# Mutating a nanobody against a HEPN AbiU2-like protein

The target is a HEPN AbiU2-like domain-containing protein from Pseudomonadota.

Target sequence: MAKLDEEIRKEREVVVAKQYSGIYPVYEAFYIQSIIYAAERSEGAFERFDDAVASSKVPALTFATVQEALTHAGALSRFFWPVKKDNQLTAARGERLRDAFGLEDTSPLKWRKLRNAFEHFDEDLDRFLLEDRVGYFFPSPRVDDHSMADDTIGNIFKLVDPTHGICVLLGAKFEFIPIRAEVKRILSRALQMDDQGGRL

Starting nanobody, numbered sequentially along the chain: EVQLVESGGGLVQAGGSLRLSCAASGFTFSDYFMGWYRQAPGKQRVVVASIVPDGTAEYPDSVKGRFTISRDNAKNTVYLQMNSLKPEDTAVYYCAKLDYDEDDLSYHWGQGTQVTVSS

Backbone model:
């Protein structure tokens, strides 16, 4: 098949958005499977984080697992709160999925920083280093109390606090306990939908 | 007006149990993530449990396996069952309504209830 002409694609977007609430019924299973994949990868990374903490793994490995978990949570979030909110199809698909999963407008997955977590790390690093030109910089990942990131003398690059469920990246704190709870709720619902025939 | 009223705190010996309750009003309780947070003297307020509207819950390592959060959406109440209490659990415990928007996370807090665990 040749790729669709832009005009035809736009016409089809309108039909799917308005007549099918953003998802053709026969394609619901593809969204369910994609959501399972993202949610399983996020929870799987959180489980490896639990293991890394219990086994006292080196800080770089321990931080990497929570970073992976949050990255997958961000990918998961985009199914429900898409980046391209002004696209009629994408907006309708997001709403359709939120309704089917019973997700509230106050969900932690709505948070823009989570959706964009690590997407622009290079530019975020540039800005971070410009703002904190004096004092100490801690470029290696740390496993420590999150209050270390509040130190005006020390600039924390990456830190995870397993005791309090907080991840710090370039001075931004992510309470990941609510995020993990939402990921698990979504995964549970998606697996149930899959088991019952792959329908929303 | 959002109101969160905690109860059930007190003095307990190490190894003991307590059950905290939080009565909520002024919002559609069943739509919101709720949480329990605690603040020890000289420390920042930190999460000890989070619960989504359908009852799915998660905990930080410090309390996992010992604390259980639950909610009764019909009674607009969230609970925290605390077992195997340790002196380091001594803190003021706060019920929280969590509100995420695209730019930030905001909280509504109760007044708190003191939990003191003696050795």
């Amino acid at each position: 098949m040749a790729k669709l002409d832009e005009e035809i694609r736009k016409e089809r977007e309108v039909v799917v958005a308005k007549q099918y609430s953003g998802i053709y019924p026969v394609y619901e299973a593809f969204y369910i499977q994609s959501i399972i994949y993202a949610a399983e990868r996020s929870e799987g990374a959180f489980e490896r984080f639990d293991d890394a903490v219990a086994s006292s793994k080196v800080p770089a490995l321990t931080f990497a697992t929570v970073q992976e978990a949050l990255t997958h949570a961000g990918a998961l979030s985009r199914f429900f709160w898409p980046v391209k909110k002004d696209n009629q199809l994408t907006a309708a698909r997001g709403e359709r999925l939120r309704d089917a999963f019973g997700l509230e407008d106050t969900s932690p997955l709505k948070w823009r920083k989570l959706r964009n977590a690590f997407e622009h790390f290079d530019e975020d690093l540039d800005r971070f280093l410009l703002e904190d030109r004096v004092g100490y910089f801690f470029p290696s990942p740390r496993v420590d109390d999150h209050s270390m990131a509040d130190d005006t003398i020390g600039n924390i690059f990456k830190l995870v606090d397993p005791t309090h469920g907080i991840c710090v990246l370039l001075g931004a704190k992510f309470e990941f306990i609510p995020i993990r709870a939402e990921v698990k709720r979504i995964l549970s619902r998606a697996l149930q939908m899959d088991d019952q025939g792959g329908r929303l | 007006e959002v109101q969160l009223v905690e109860s059930g705190g007190g003095l307990v010996q190490a190894g003991g149990s307590l059950r905290l309750s939080c009565a909520a009003s002024g919002f559609t309780f069943s739509d919101y993530f709720m949480g329990w947070y605690r603040q020890a003297p000289g420390k920042q307020r930190v999460v000890v449990a989070s619960i989504v509207p359908d009852g799915t819950a998660e905990y930080p390592d410090s309390v996992k396996g010992r604390f259980t959060i639950s909610r009764d959406n019909a009674k607009n109440t969230v609970y925290l069952q605390m077992n195997s209490l340790k002196p380091e659990d001594t803190a003021v415990y706060y019920c929280a309504k969590l509100d995420y928007d695209e730019d930030d996370l905001s909280y509504h807090w109760g007044q708190g209830t003191q939990v003191t665990v003696s050795s």

Nothing here is measured: every structure and outcome is a computed prediction.

## Trial 1: Val52 to Ile and Tyr107 to Arg

When it comes to Val52 to Ile with Tyr107 to Arg, predicted binding gets much worse. In the starting binder, Val52 in CDR2 rests against the target's Ala181 and Arg185, while Tyr107 in CDR3 hydrogen-bonds to target Glu175. The mutant cannot be placed reliably on the target. Added bulk at 52 or loss of the tyrosine could be responsible, and this trial cannot separate them.

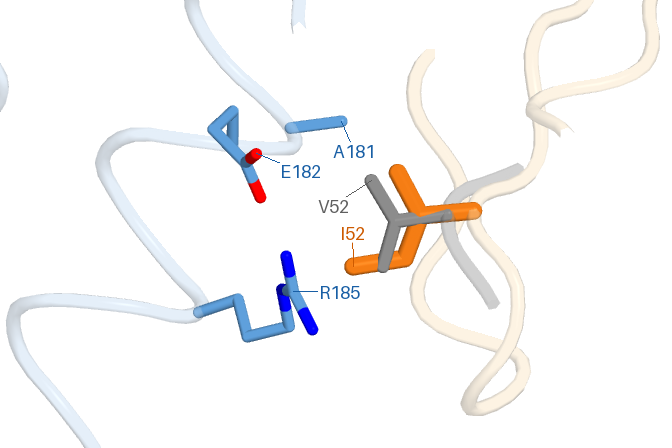
Val52 to Ile beside target Ala181, Glu182 and Arg185, with the old side chain in gray, the new one in orange and target residues in blue. Throughout, dashed lines are the polar contacts of just the one model drawn; the text counts only contacts that most of the models share.

## Trial 2: Tyr32 to Val and Thr56 to Val

If Tyr32 to Val and Thr56 to Val are engineered into the starting binder, the target is predicted to find it a tighter partner. In CDR1, Val32 gives up most of the tyrosine's contact with target Thr106. CDR3 picks up that threonine instead, through packing by Asp99 and a backbone hydrogen bond from Tyr100, perhaps because the smaller residue makes room.

In CDR2, Val56 keeps the contact with target Arg185 and adds Ala181. Either mutation could explain the gain, and both enter the parent sequence, the best design so far, on which each trial builds.

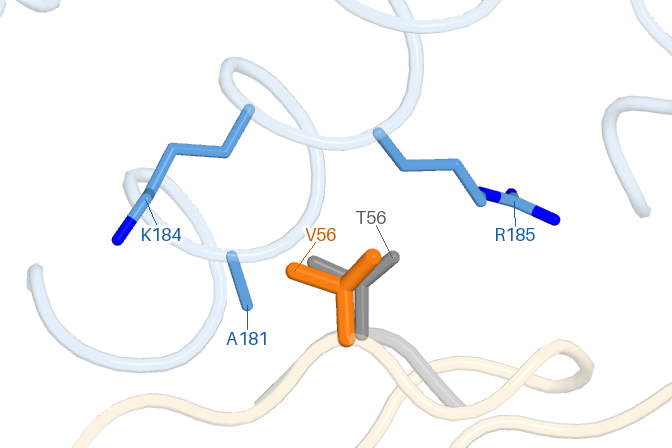
Thr56 to Val with target Ala181, Lys184 and Arg185.

## Trial 3: Asp31 to Lys

Asp31 to Lys is predicted to improve binding. This CDR1 aspartate only grazes the target's Glu104 and Thr106, whereas lysine settles against Glu104. Swapping a negative charge for a positive one beside a glutamate plausibly helps, although no salt bridge appears there.

Nearby, binder Pro53 shifts from target Glu104 to Arg185, binder Asp54 forms a salt bridge with that arginine, and binder Phe33 reaches target Pro178. Lys31 is kept.

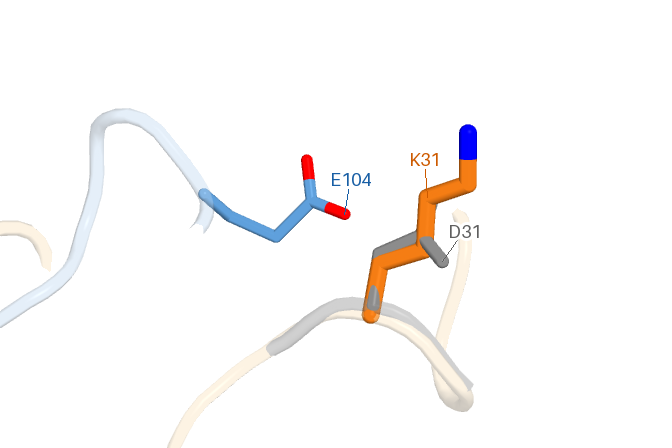
Asp31 to Lys beside target Glu104.

## Trial 4: Glu58 to Asp, Leu98 to Ile and Leu105 to Pro

A note on Glu58 to Asp, Leu98 to Ile and Leu105 to Pro: together, they send predicted binding up. The shorter Asp58 in CDR2 still lies against target Ile177, Arg180, Ala181 and Lys184, keeping the salt bridge to Lys184 but losing the one to Arg180. In CDR3, Ile98 leaves target Pro178 and just brushes Thr106, while Pro105 meets target Trp111, where leucine had no steady contact. Proline rings often sit well against aromatic side chains.

The binder also gains a hydrogen bond from the Ala57 backbone to target Lys184 and a salt bridge from Asp104 to target Lys113, though Val56 loses target Ala181. No single mutation can take the credit, and all three carry forward.

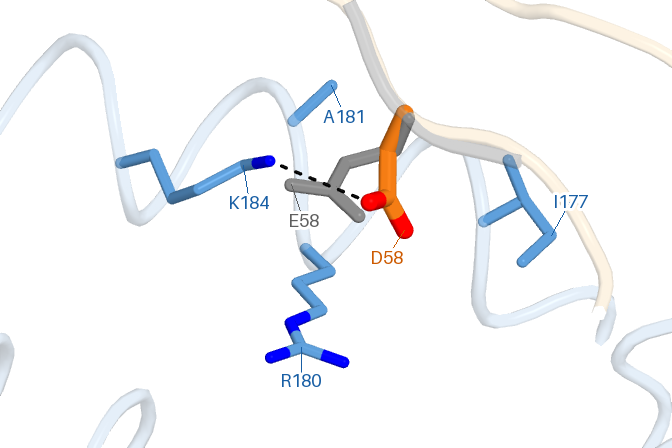
Glu58 to Asp among target Ile177, Arg180, Ala181 and Lys184.

## Trial 5: Tyr59 to Met and Tyr100 to Lys

Once Tyr59 to Met and Tyr100 to Lys are made, the modelled interaction is severely undermined. Position 59 in CDR2 hardly reaches target Ile177 with either residue. Tyr100, however, spreads across the target's Thr106, Ser107, Pro108 and Trp111, and lysine retains only a glancing contact with Thr106.

Other contacts go too, including the salt bridge from binder Glu102 to target Lys85. The missing ring at 100 is the likelier cause, though it is not tested alone.

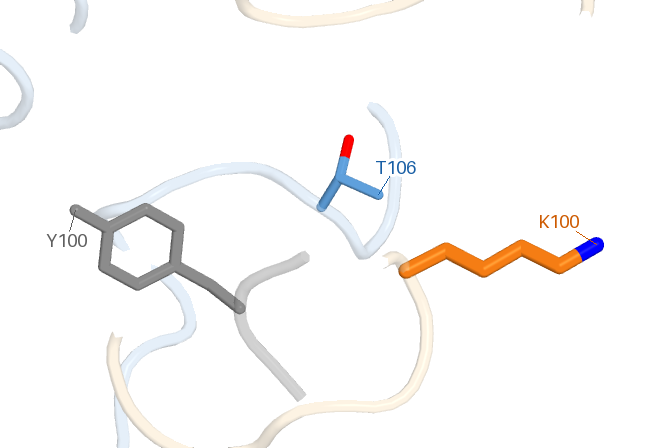
Tyr100 to Lys near target Thr106, with the old binder laid onto the new pose.

## Trial 6: Ala57 to Asp and Asp58 to Trp

Ala57 to Asp with Asp58 to Trp is a large loss for predicted binding. In the parent sequence, both CDR2 residues hold target Lys184, Ala57 through its backbone and Asp58 through a salt bridge. The mutant yields no trustworthy complex. Tryptophan cannot supply that charge and may be too bulky, but Asp57 could also contribute.

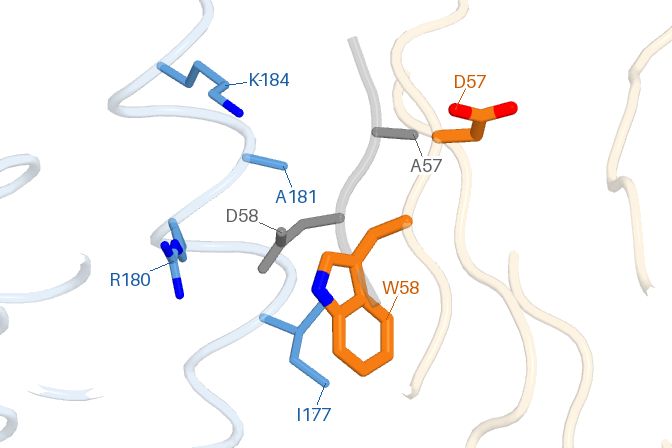
Asp58 to Trp and Ala57 to Asp with target Ile177, Arg180, Ala181 and Lys184.

## Trial 7: Val56 to Thr

Now, when it comes to Val56 to Thr, predicted binding stays about where it was. These similarly shaped side chains both lean on target Lys184 and Arg185, so the choice of methyl or hydroxyl seems unimportant. That hints that Tyr32 to Val mattered more in trial 2, although the binder has changed since. Val56 stays.

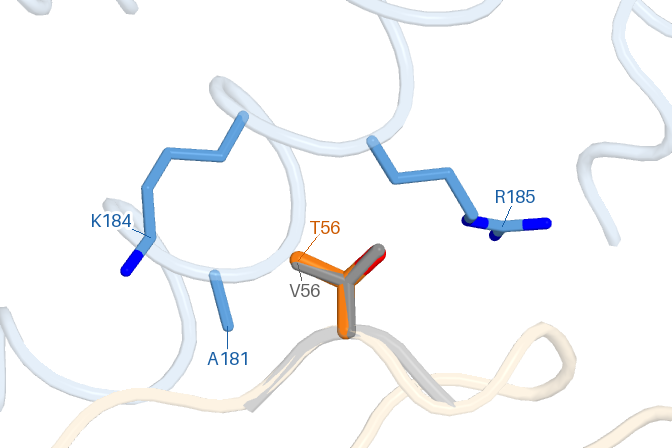
Val56 to Thr beside target Ala181, Lys184 and Arg185.

## Trial 8: Val32 to Tyr and Phe33 to Trp

If Val32 to Tyr and Phe33 to Trp are built into CDR1, the target is expected to find the binder a much looser partner. Tyr32 regains its contact with target Thr106. But where Phe33 touches target Pro108, Pro178 and Ala181, Trp33 keeps only Pro178. The larger ring may fit poorly, and restoring the tyrosine may also undo an earlier gain.

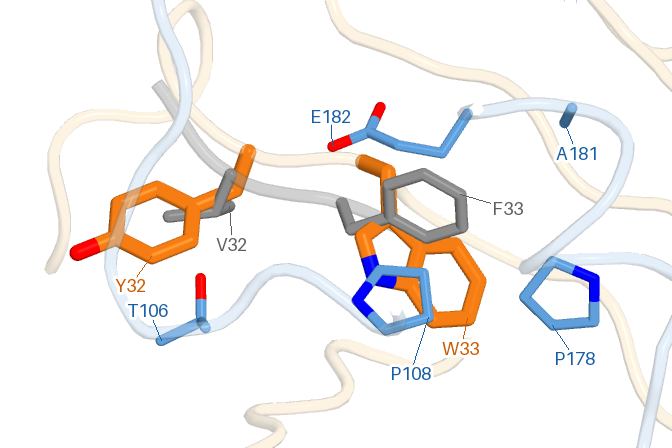
Phe33 to Trp and Val32 to Tyr with target Thr106, Pro108, Pro178 and Ala181.

## Trial 9: Phe33 to Lys

Phe33 to Lys is predicted to impair binding severely. The phenyl ring sits on a nonpolar patch formed by target Pro108, Pro178 and Ala181, and with lysine no convincing bound arrangement emerges. A likely reason is that these residues offer a charged group little in return for shedding its water.

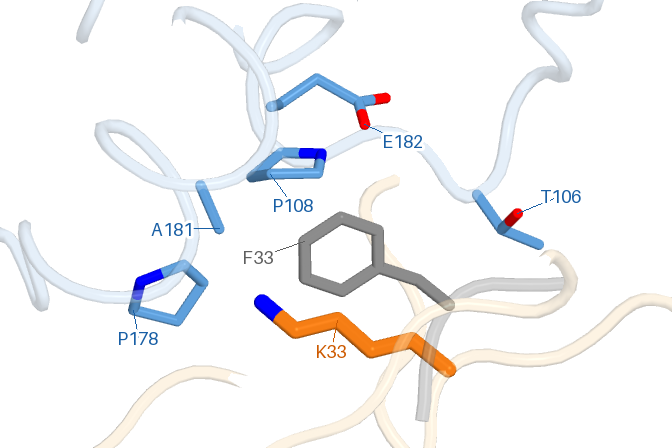
Phe33 to Lys near target Pro108, Pro178, Ala181 and Glu182.

## Trial 10: Asp58 to Leu

A note on Asp58 to Leu: computed binding goes down sharply. Leucine still touches target Arg180, Ala181 and Lys184, but loses Ile177 and the salt bridge. Its neighbors suffer too: binder Ser50 loses target Ile177, and binder Val56 and Ala57 let go of target Lys184. The small acid appears to anchor this whole stretch of CDR2.

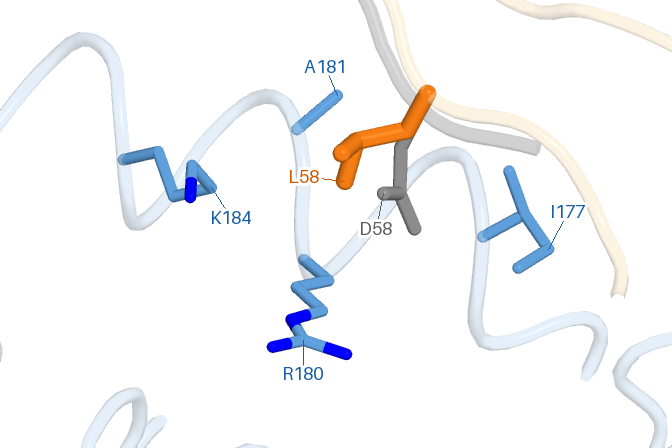
Asp58 to Leu among target Ile177, Arg180, Ala181 and Lys184.

## Trial 11: Asp58 to Trp and Ile98 to His

Once Asp58 to Trp and Ile98 to His are made, the predicted interaction is badly weakened, and the binder's placement becomes uncertain. Ile98 has only a faint contact with target Thr106 to lose, whereas Asp58 pairs with target Lys184. Suspicion falls on position 58, given the leucine result, but histidine is not ruled out.

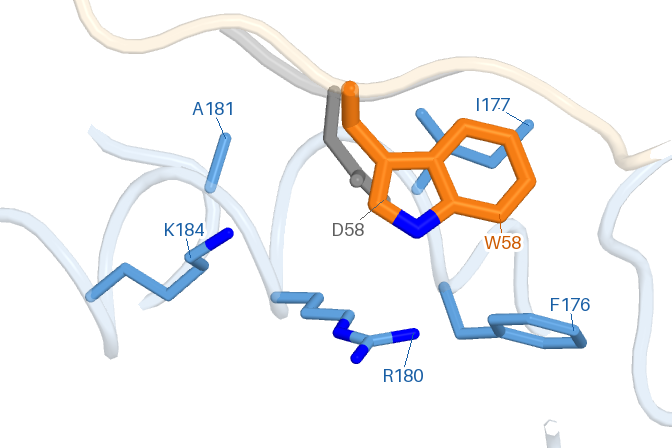
Asp58 to Trp with target Phe176, Ile177, Arg180, Ala181 and Lys184.

## Trial 12: Phe33 to Ile

Phe33 to Ile is a gain for predicted binding. Isoleucine keeps target Pro108 and Pro178 and drops Ala181, so the contacts alone do not explain the improvement. Taken with the lysine and tryptophan trials, it suggests that a compact hydrophobic side chain suits the two prolines. Ile33 joins the parent sequence.

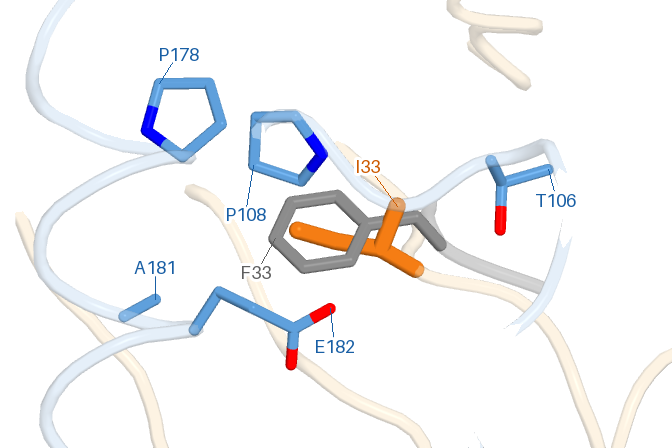
Phe33 to Ile beside target Pro108, Pro178 and Ala181.

## Trial 13: Val52 to Ile

When it comes to Val52 to Ile alone, modelled binding gets much worse. Both residues contact target Ala181, Glu182 and Arg185, but binder Pro53 loses its contact with that arginine. The extra carbon may nudge CDR2 away from the target helix, a subtle change for so large a penalty. It may have hurt in trial 1 as well.

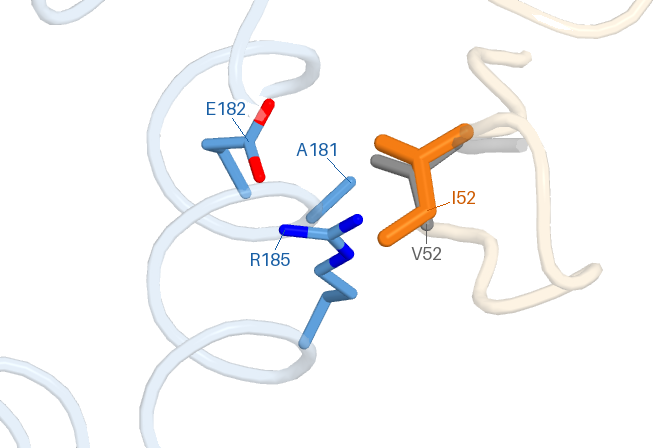
Val52 to Ile with target Ala181, Glu182 and Arg185.

## Trial 14: Ala57 to Pro

If Ala57 to Pro is engineered into this binder, the target is predicted to find it an essentially unchanged partner. The hydrogen bond to target Lys184 comes from the backbone and survives the swap, which probably explains the tolerance. The parent sequence keeps alanine.

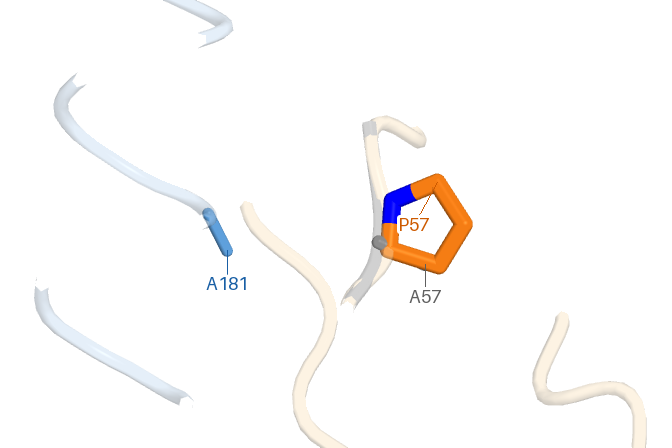
Ala57 to Pro near target Ala181.

## Trial 15: Tyr100 to Asn, Glu102 to Pro and Tyr107 to Trp

Tyr100 to Asn, Glu102 to Pro and Tyr107 to Trp together are expected to impair binding greatly. In the parent sequence, Tyr100 covers the patch around target Pro108, and Tyr107 hydrogen-bonds to target Glu175. Binder Glu102 forms salt bridges with target Lys85 and Arg115, plus a backbone hydrogen bond with Arg112.

The mutations remove an aromatic ring, a charge and a hydroxyl from CDR3 at once. With no dependable model of the new complex, the blame cannot be divided.

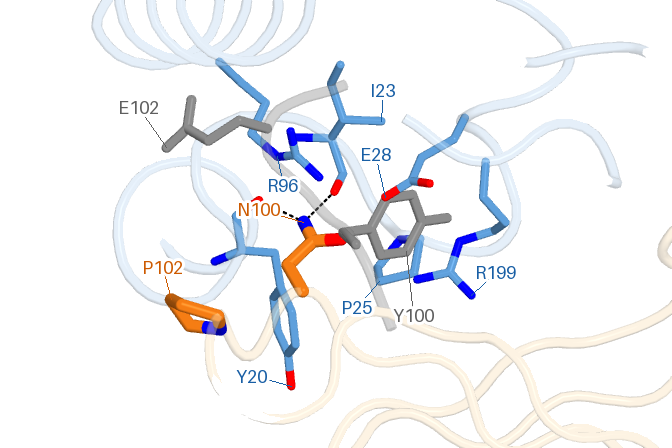
Tyr100 to Asn and Glu102 to Pro with target Tyr20, Ile23, Pro25, Glu28, Arg96 and Arg199, the old binder laid onto the new pose.

## Trial 16: Val52 to Arg

A note on Val52 to Arg: predicted binding falls steeply. Valine fits against target Ala181, Glu182 and Arg185, whereas the arginine variant finds no well-defined position on the target. As with isoleucine, size is the likely problem, perhaps compounded by a positive charge next to target Arg185.

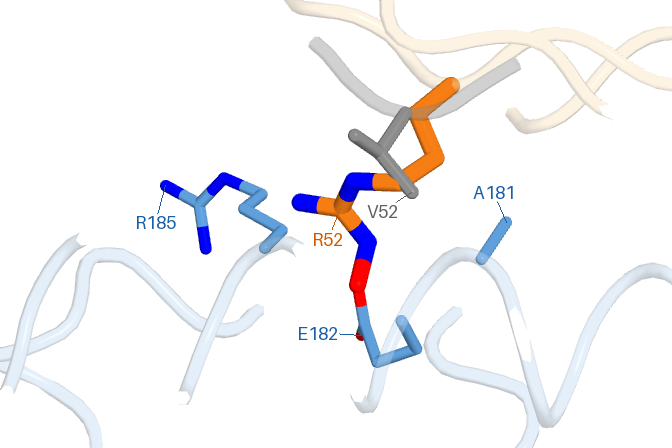
Val52 to Arg beside target Ala181, Glu182 and Arg185.

## Trial 17: Asp104 to Phe

Once Asp104 to Phe is made, the computed interaction remains much as in the parent sequence. This CDR3 position trades its salt bridge with target Lys113 for a light touch on Trp111, while binder Glu102 gains contact with target Lys110. Either the bridge contributes little or the changes offset each other. Asp104 is retained.

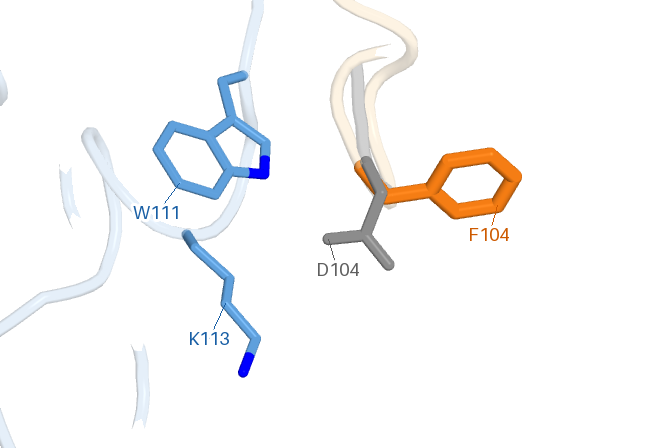
Asp104 to Phe with target Trp111 and Lys113.

## The resulting design

The best design comes from trial 12 and is predicted to bind far better than the start, with a confidently modelled interface. It carries Asp31 to Lys, Tyr32 to Val, Phe33 to Ile, Thr56 to Val, Glu58 to Asp, Leu98 to Ile and Leu105 to Pro.

Final sequence: EVQLVESGGGLVQAGGSLRLSCAASGFTFSKVIMGWYRQAPGKQRVVVASIVPDGVADYPDSVKGRFTISRDNAKNTVYLQMNSLKPEDTAVYYCAKIDYDEDDPSYHWGQGTQVTVSS

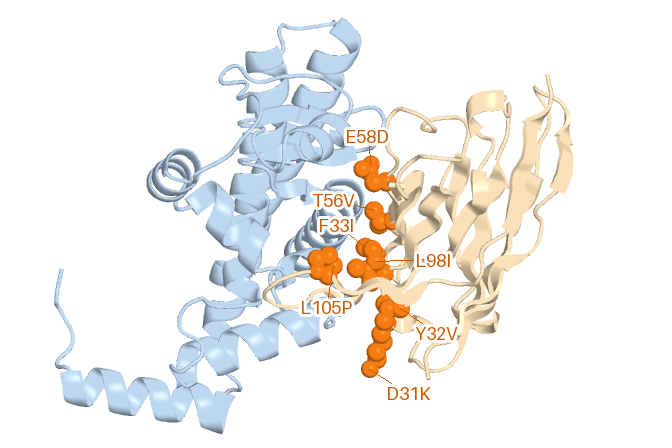
The whole final complex, with the target in pale blue, the binder in pale orange and side chains that differ from the start as orange spheres.

## What this target wants from a binder

Along the target helix from Ile177 to Arg185, the predictions favor small, well-matched CDR2 side chains: valine at 52 and an acid at 58 to pair with target Lys184. In CDR1, they favor lysine at 31 beside target Glu104 and a compact hydrophobic residue at 33 against target Pro108 and Pro178.

In CDR3, the favored designs keep aromatic Tyr100, acidic Glu102 and hydrogen-bonding Tyr107, though these are only tested in combinations. The same caution applies to the binder's Val32, Ile98 and Pro105. Binder positions 56, 57 and 104 tolerate threonine, proline and phenylalanine, respectively.

The predictions argue against enlarging the side chain at 52, replacing the acid at 58 with a hydrophobic residue, or putting lysine at 33. Less directly, they also discourage tryptophan at 33 and removing the ring at 100.